Student: The target is a DUF433 domain-containing protein from Chloroflexota: MIPAAPTITIPLHTDEEGVIRVGKSRVRLEQIIHAYYLGETPEGIVDSFPSLTTSDVYAVVAYYLANRQAVDAYVRQRDEQVEQIIHEMQSNLTPEARDLRTRLRAYKDDQKKHQ

The starting minibinder is: SRKEVYKKIGKILDPLLVIYEYLLEQKKKGNIPDDSEFTEKDYKNVLKKKISPDLDEDDVEDVLDEIVENLKEDIKFLVKLLNQ

The predicted pose of the binder on its target:
Amino acid sequence: MIPAAPTITIPLHTDEEGVIRVGKSRVRLEQIIHAYYLGETPEGIVDSFPSLTTSDVYAVVAYYLANRQAVDAYVRQRDEQVEQIIHEMQSNLTPEARDLRTRLRAYKDDQKKHQ
Amino acid sequence: SRKEVYKKIGKILDPLLVIYEYLLEQKKKGNIPDDSEFTEKDYKNVLKKKISPDLDEDDVEDVLDEIVENLKEDIKFLVKLLNQ
């Protein structure tokens, strides 16, 4: 007999610094959502994060689909924090580091033109 | 905290340059990667060796994950550039 109102617990918890993690692991919610954005199936995501169960990943995806706006906002905030730090690092680069980044940007731009 | 890790990394370490120098060293040893031989774990380990051991190891790991993921495309092109 299936219970009249069956529930499952979504395996998300937030640490004291506001980072949301999955299951009994340190895998962050945005890592799962980024993989999902790229079109990975839950099975593919489990392969990428073997500390998680299939149930964990399906539950997180289901939670995301039911709370898309809030989760997208959270992931965006996390991504922006990392991008801001990387941007600030670029303002303090050594000449070698700056030269490398310039050469790399030029290479990437050239590759896009030859697509 | 992760903020303390971010500030210390940003003041004393350019992660892309560190990864570039690592890849150059590997190339000199005859180990220059195709895409399948070097992993994000390898890049994190190289960066971790440059970081003060006084920082919380779990916070360092989290920040390095974020940095390497952010640089993922840059690293891909860097490997291609070194394989030319």

All structures and changes in binding here are computed, and none is confirmed by measurement.

The first mutant is Leu81Met, where the binder's leucine packs against the target's Tyr107. What happens?

Tutor: The modelled interface improves greatly, making this the running best. Methionine also meets Tyr107, so contacts alone don't explain the gain; its flexible chain may fit the ring better.

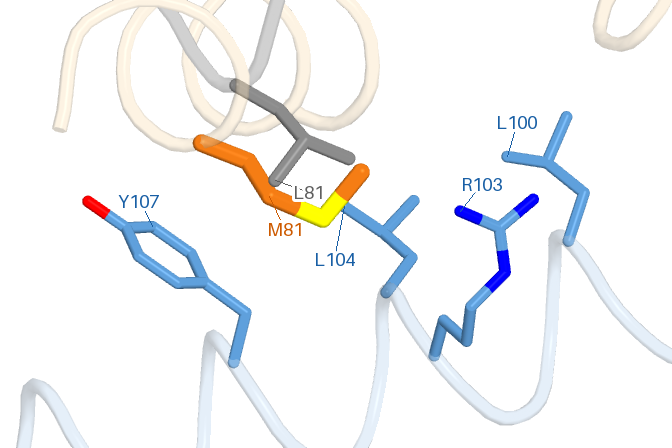
Leu81Met near Leu104 and Tyr107, with the old side chain gray, the new one orange and target residues blue. Only one of the repeated predictions is pictured each time, with dashes for its possible hydrogen bonds; a bond that most other predictions lack is treated as absent in the text.

Student: What about Gly10Glu with Glu69Phe? Gly10 grazes the target's Met89, and Glu69 has no lasting contact.

Tutor: Computed binding drops sharply, and no reliable bound arrangement emerges. Either edit could be responsible, and neither is kept.

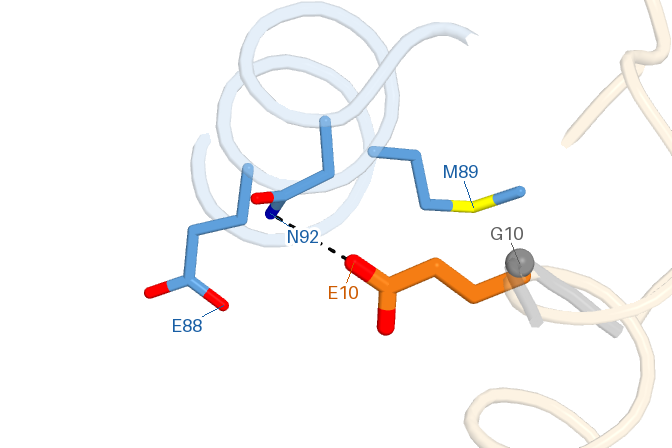
Gly10Glu near the target's Glu88, Met89 and Asn92.

Student: Next come Lys3Met, Asp62Ser, Glu66Ile and Asp74Asn. Lys3 has no regular partner. On the target, Asp62 pairs with Arg21, Arg26 and Arg28, Glu66 with Arg28 and Arg78, and Asp74 with Lys108.

Tutor: This is expected to be a much weaker binder, with no trustworthy placement. Removing acids that face positive charges is the likely cost, though their shares are unknown.

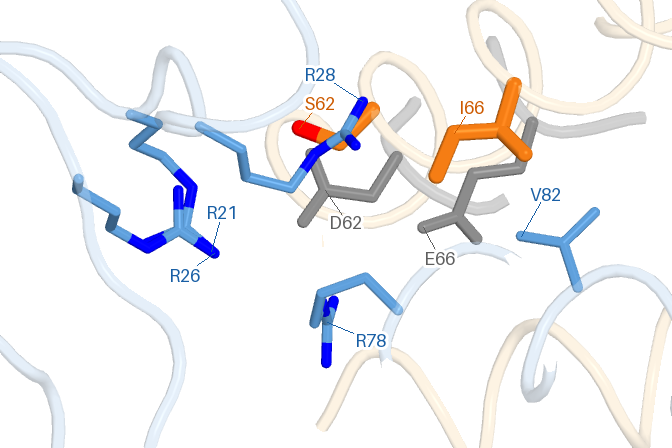
Glu66Ile and Asp62Ser by the target's Arg21, Arg26, Arg28 and Arg78.

Student: And Gly10Glu alone, at that light touch on the target's Met89?

Tutor: It is predicted to be strongly deleterious, leaving the docking uncertain. Glutamate may crowd a spot where only glycine fits, and it could account for the earlier pair's result by itself.

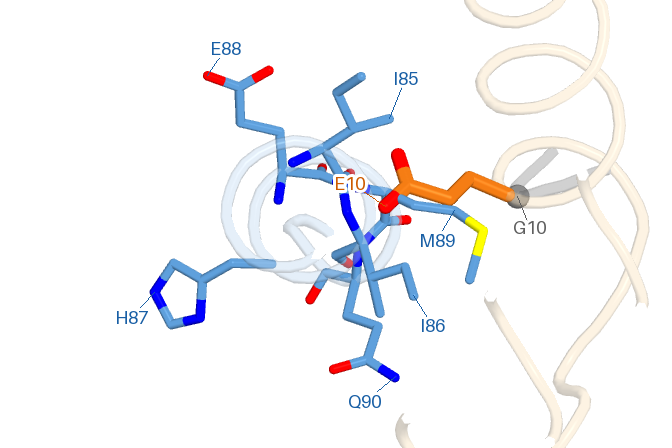
Gly10Glu laid onto the earlier pose, near the target's Glu88 and Met89.

Student: How about Asp65Ser with Leu71Tyr? Asp65 brushes the target's Arg28 and Gln31, while Leu71 has no consistent contact.

Tutor: Computed binding goes up, and both join the running best. Ser65 hydrogen-bonds to the target's Arg28, and Tyr71 to its Gln90. Either new bond could contribute.

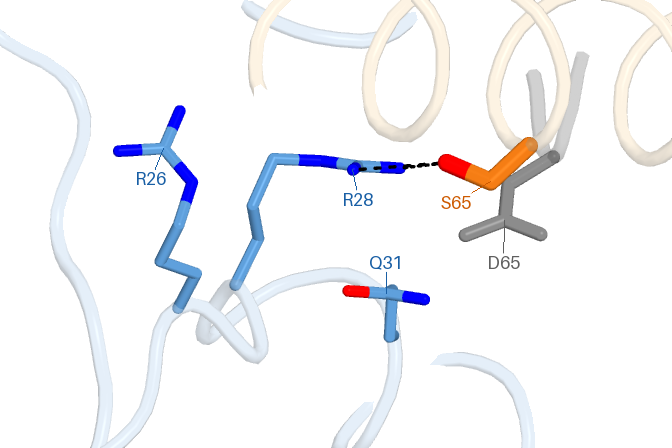
Asp65Ser near the target's Arg26, Arg28 and Gln31.

Student: Now Asp58Ser and Met81Ala. Asp58 forms a salt bridge with the target's Arg26, and Met81 rests on its Tyr107.

Tutor: The modelled interface deteriorates badly, so both are dropped. Ser58 still touches Arg26 but cannot pair charges, and Ala81 offers Tyr107 less surface. Both losses may matter.

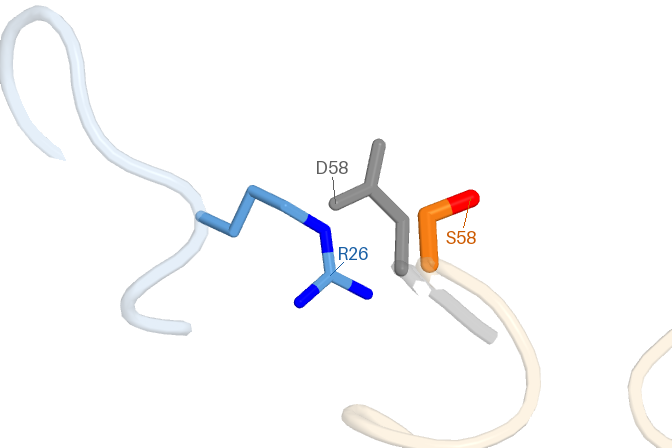
Asp58Ser beside the target's Arg26.

Student: What does Gly10Glu, beside the target's Met89, do in the current running best?

Tutor: It is predicted to be very harmful again, with no dependable pose. The additions at binder positions 65 and 71 don't compensate.

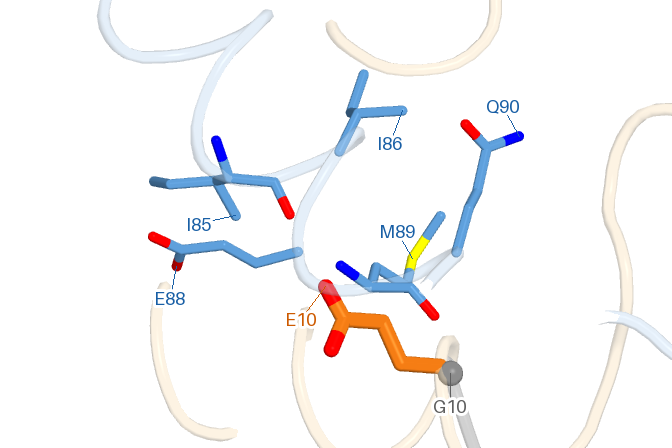
Gly10Glu laid onto the earlier pose, near the target's Ile85, Glu88 and Met89.

Student: Take Leu17Gln, Glu21Lys, Tyr71His and Leu78Ile. Leu17 lies against the target's Glu96, Ala97 and Leu100, Tyr71 bonds to its Gln90, and Leu78 meets its Leu104. Glu21 has no steady partner.

Tutor: The set is predicted to be neutral and isn't adopted. Gln17 loses Leu100, His71 keeps the Gln90 bond and adds the target's Ile86, and Ile78 still meets Leu104. Gains and losses may cancel.

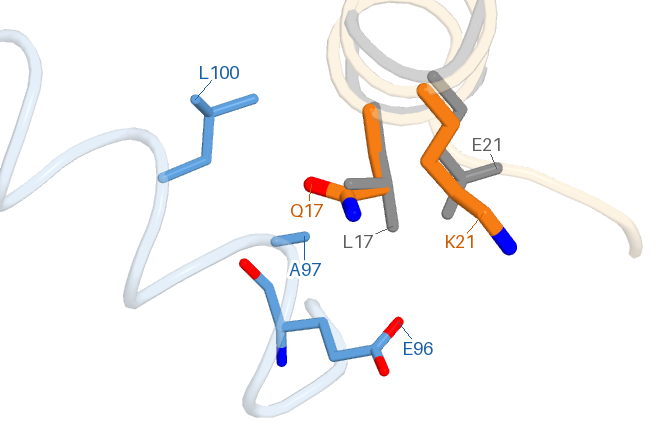
Leu17Gln and Glu21Lys near the target's Glu96, Ala97 and Leu100.

Student: What of Asp14Ser, Asp62Gly, Asp74Arg and Leu78Phe? On the target, Asp14 pairs with Arg101, Asp62 with the arginine cluster and Asp74 with Lys108, while Leu78 touches Leu104.

Tutor: Computed binding falls steeply, and the binder cannot be placed with confidence. Losing the acids plausibly hurts, and Arg74 could repel Lys108, but no edit is isolated.

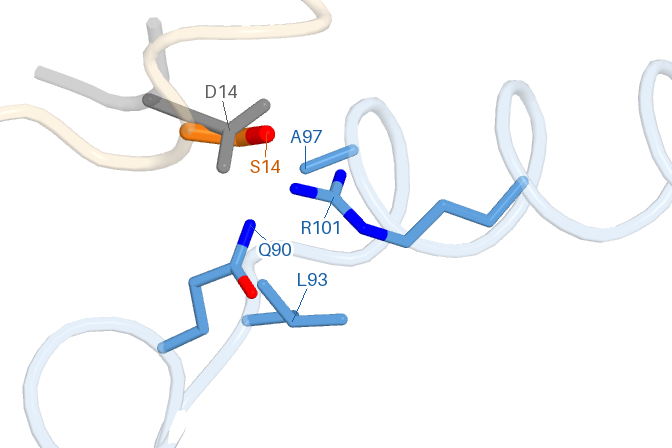
Asp14Ser laid onto the earlier pose, near the target's Ala97 and Arg101.

Student: And Asp34Thr, in a binder loop with no stable target contact?

Tutor: It is predicted to be harmless but no help, so the running best stands. Threonine also stays clear of the target, which probably explains why.

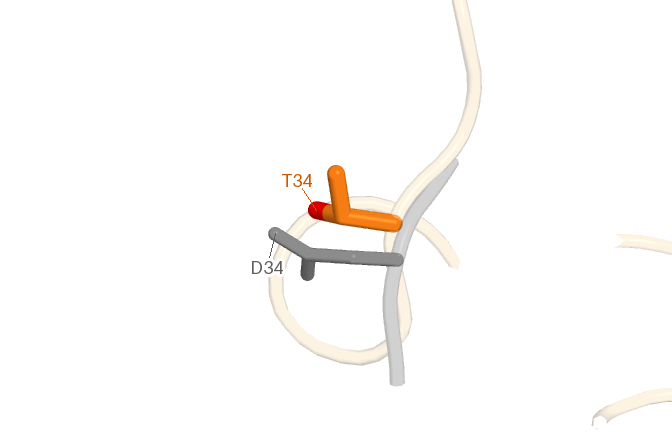
Asp34Thr, with no target residue close enough to draw.

Student: Next are Gly10Asn, Asp14Leu, Leu16Ile and Glu21Gln. Gly10 skims the target's Met89, Asp14 pairs with its Arg101, Leu16 contacts its Leu100 and Arg101, and Glu21 is free.

Tutor: A far weaker binder is expected, without a credible pose. Crowding at position 10 and the missing acid at 14 are both suspects.

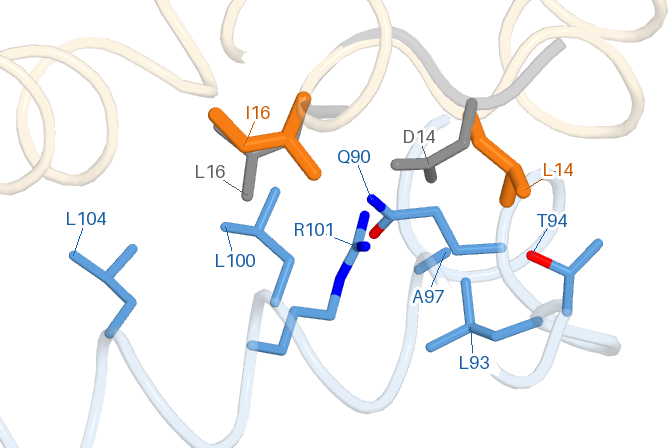
Asp14Leu and Leu16Ile laid onto the earlier pose, near the target's Leu100 and Arg101.

Student: What about Asp14Glu with Glu21Lys? Asp14 touches the target's Ala97 besides pairing with Arg101, and Glu21 has no partner.

Tutor: The modelled interface deteriorates, and neither stays. Glu14 hydrogen-bonds to the target's Thr94 and leaves Arg101, while Lys21 pairs with its Glu96. Aspartate's shorter reach may suit Arg101 better, so charge alone seems insufficient.

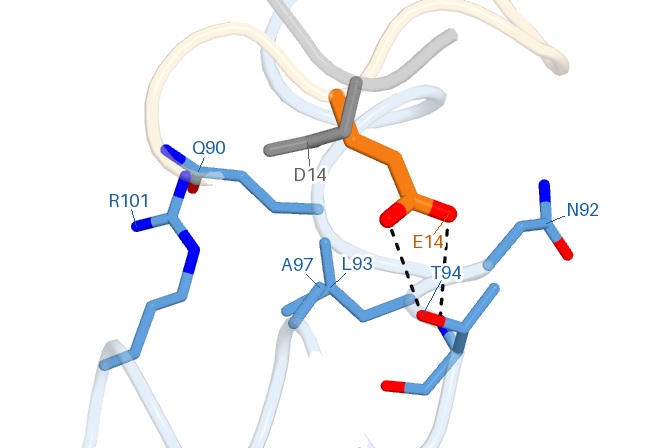
Asp14Glu near the target's Thr94, Ala97 and Arg101.

Student: Now Leu17Phe, Tyr43Ala, Glu69Phe and Asn70Tyr. Leu17 covers the target's Glu96, Ala97 and Leu100, Glu69 just reaches its His34, and Asn70 meets its Ile86. Tyr43 makes no lasting contact.

Tutor: These are predicted to be beneficial together, and all enter the running best. Phe17 keeps the same partners, Phe69 packs against His34, and Tyr70 spans the target's Glu83 and Ile86. The binder's Lys72 also gains the target's Leu38. Broader aromatic packing may be the reason, though no edit can be credited alone.

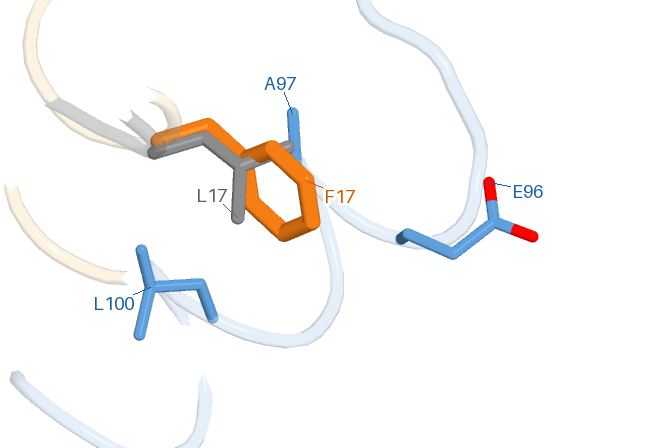
Leu17Phe against the target's Glu96, Ala97 and Leu100.

Student: How do Phe17Ile, Asp59Leu, Asp62Met and Lys72His fare? On the target, Phe17 covers Glu96, Ala97 and Leu100, Asp59 grazes Arg26, Asp62 pairs with the arginine cluster, and Lys72 touches Leu38.

Tutor: Computed binding goes far down, so they are discarded. Ile17 and His72 keep their partners, but Met62 merely leans on the target's Arg28, and the binder's Ser65 loses its bond there. Disrupting the arginine contacts is the likeliest cause.

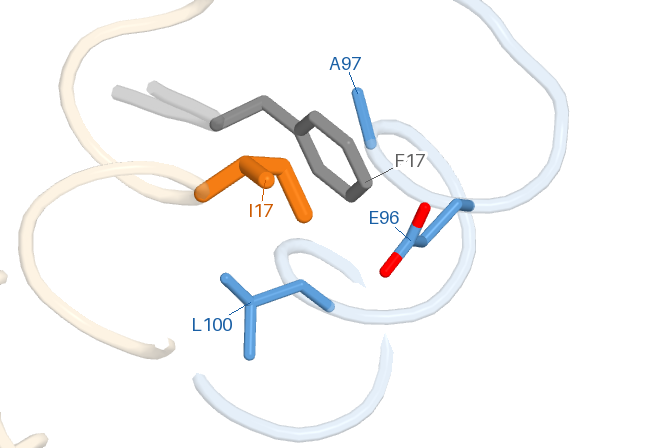
Phe17Ile against the target's Glu96, Ala97 and Leu100.

Student: And Phe69Leu with Tyr71Phe? Phe69 lies on the target's His34; Tyr71 packs against its Ile86 and now bonds to both Gln90 and Arg101.

Tutor: This mutant is expected to be a weaker binder and is set aside. Leu69 still meets His34, while Phe71 packs without hydrogen bonding. Histidine kept the Gln90 bond in a neutral mutant, so a polar group at 71 may matter, though the lost ring at 69 could too.

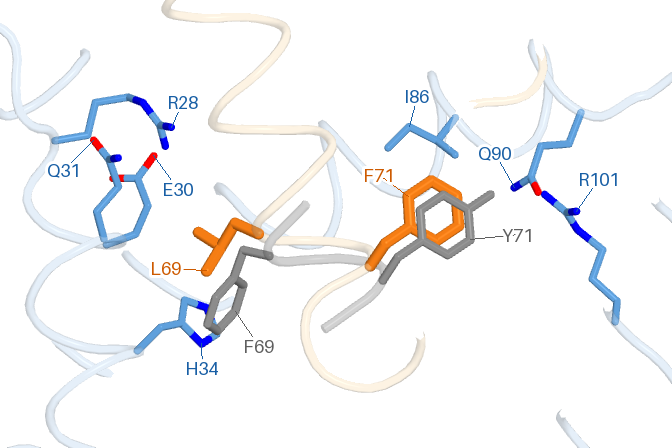
Tyr71Phe and Phe69Leu near the target's His34, Ile86, Gln90 and Arg101.

Student: Consider Arg2Leu, Leu16Lys, Asp62Glu and Phe77Tyr. Arg2 sits near the target's like-charged Arg78, Leu16 touches its Arg101, Asp62 pairs with its arginine cluster, and Phe77 contacts its Tyr107, Lys108 and Gln111.

Tutor: The combination is predicted to be highly deleterious. Glu62 and Tyr77 keep their partners, but Lys16 makes only glancing contact, and the binder's Asp14 and Asp58 lose their salt bridges. A positive charge beside Arg101 may be partly responsible.

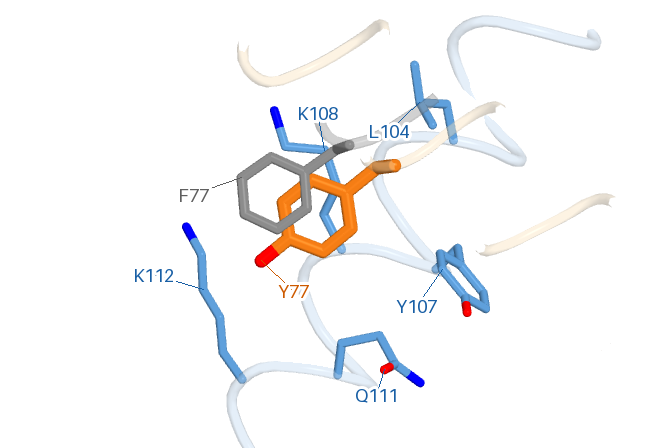
Phe77Tyr near the target's Tyr107, Lys108 and Gln111.

Student: What about Ile9Glu, Leu16Phe, Ile67Glu and Lys72Arg? On the target, Ile9 meets Met89, Leu16 meets Arg101, Ile67 brushes Ile86, and Lys72 touches Leu38.

Tutor: The modelled interface deteriorates severely, and no convincing complex forms. Acids next to nonpolar Met89 and Ile86 could be costly, or could upset the binder's own packing.

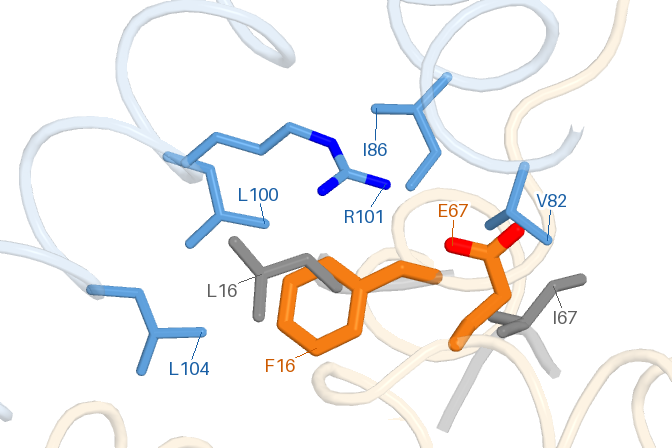
Leu16Phe and Ile67Glu near the target's Ile86, Leu100 and Arg101.

Student: And Tyr6Phe with Leu16Asn? Tyr6 lies against the target's Ile85 and Met89, and Leu16 against its Arg101.

Tutor: They are predicted to be harmful, so the running best holds. Phe6 trades Met89 for the target's Val82, and Asn16 only skims its Leu100 and Leu104. The binder's Asp14 and Tyr71 both lose Arg101, suggesting that leucine helps position it, although Leu16 never changes alone.

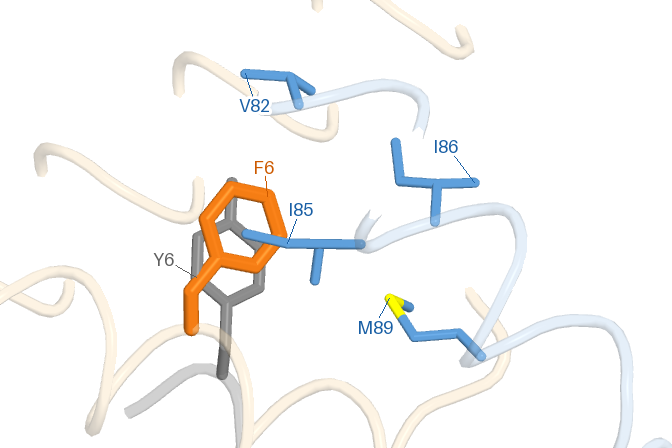
Tyr6Phe near the target's Val82, Ile85 and Met89.

Student: Which design is best overall?

Tutor: The one carrying Leu17Phe, Tyr43Ala, Asp65Ser, Glu69Phe, Asn70Tyr, Leu71Tyr and Leu81Met. It has a confidently modelled interface and is expected to be a much stronger binder than the start: SRKEVYKKIGKILDPLFVIYEYLLEQKKKGNIPDDSEFTEKDAKNVLKKKISPDLDEDDVEDVLSEIVFYYKEDIKFLVKMLNQ

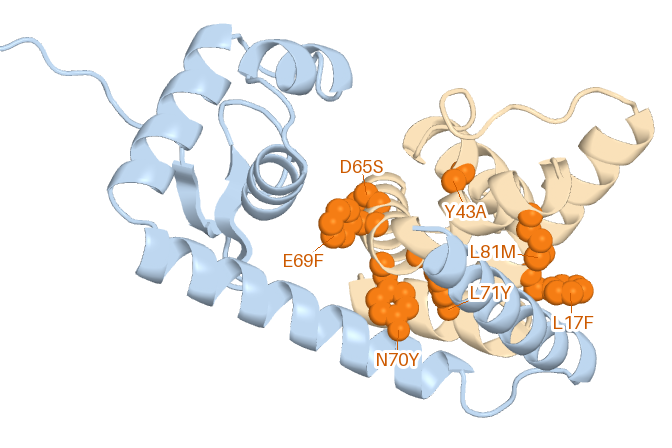
The final complex, target pale blue and binder pale orange, with side chains that differ from the start as orange spheres.

Student: So what does this target want from a binder?

Tutor: The predictions favor acids facing its positive charges: the binder's Asp58, Asp62 and Glu66 at the arginine cluster, Asp14 at Arg101, and Asp74 at Lys108. They also favor nonpolar cover for its helices, with Met81 on Tyr107, Leu16 beside Arg101, Ile9 on Met89, and rings at binder positions 17, 69 and 70. Small, polar Ser65 suits the target's Arg28, and a ring that can hydrogen-bond at 71 suits its Gln90.

They disfavor replacing the binder's Gly10 with glutamate, stripping or lengthening the acid at 14, removing the other paired acids, and putting charges into the nonpolar contacts. The evidence is most direct for Met81 and Gly10, since the other preferences rest on edits made in groups.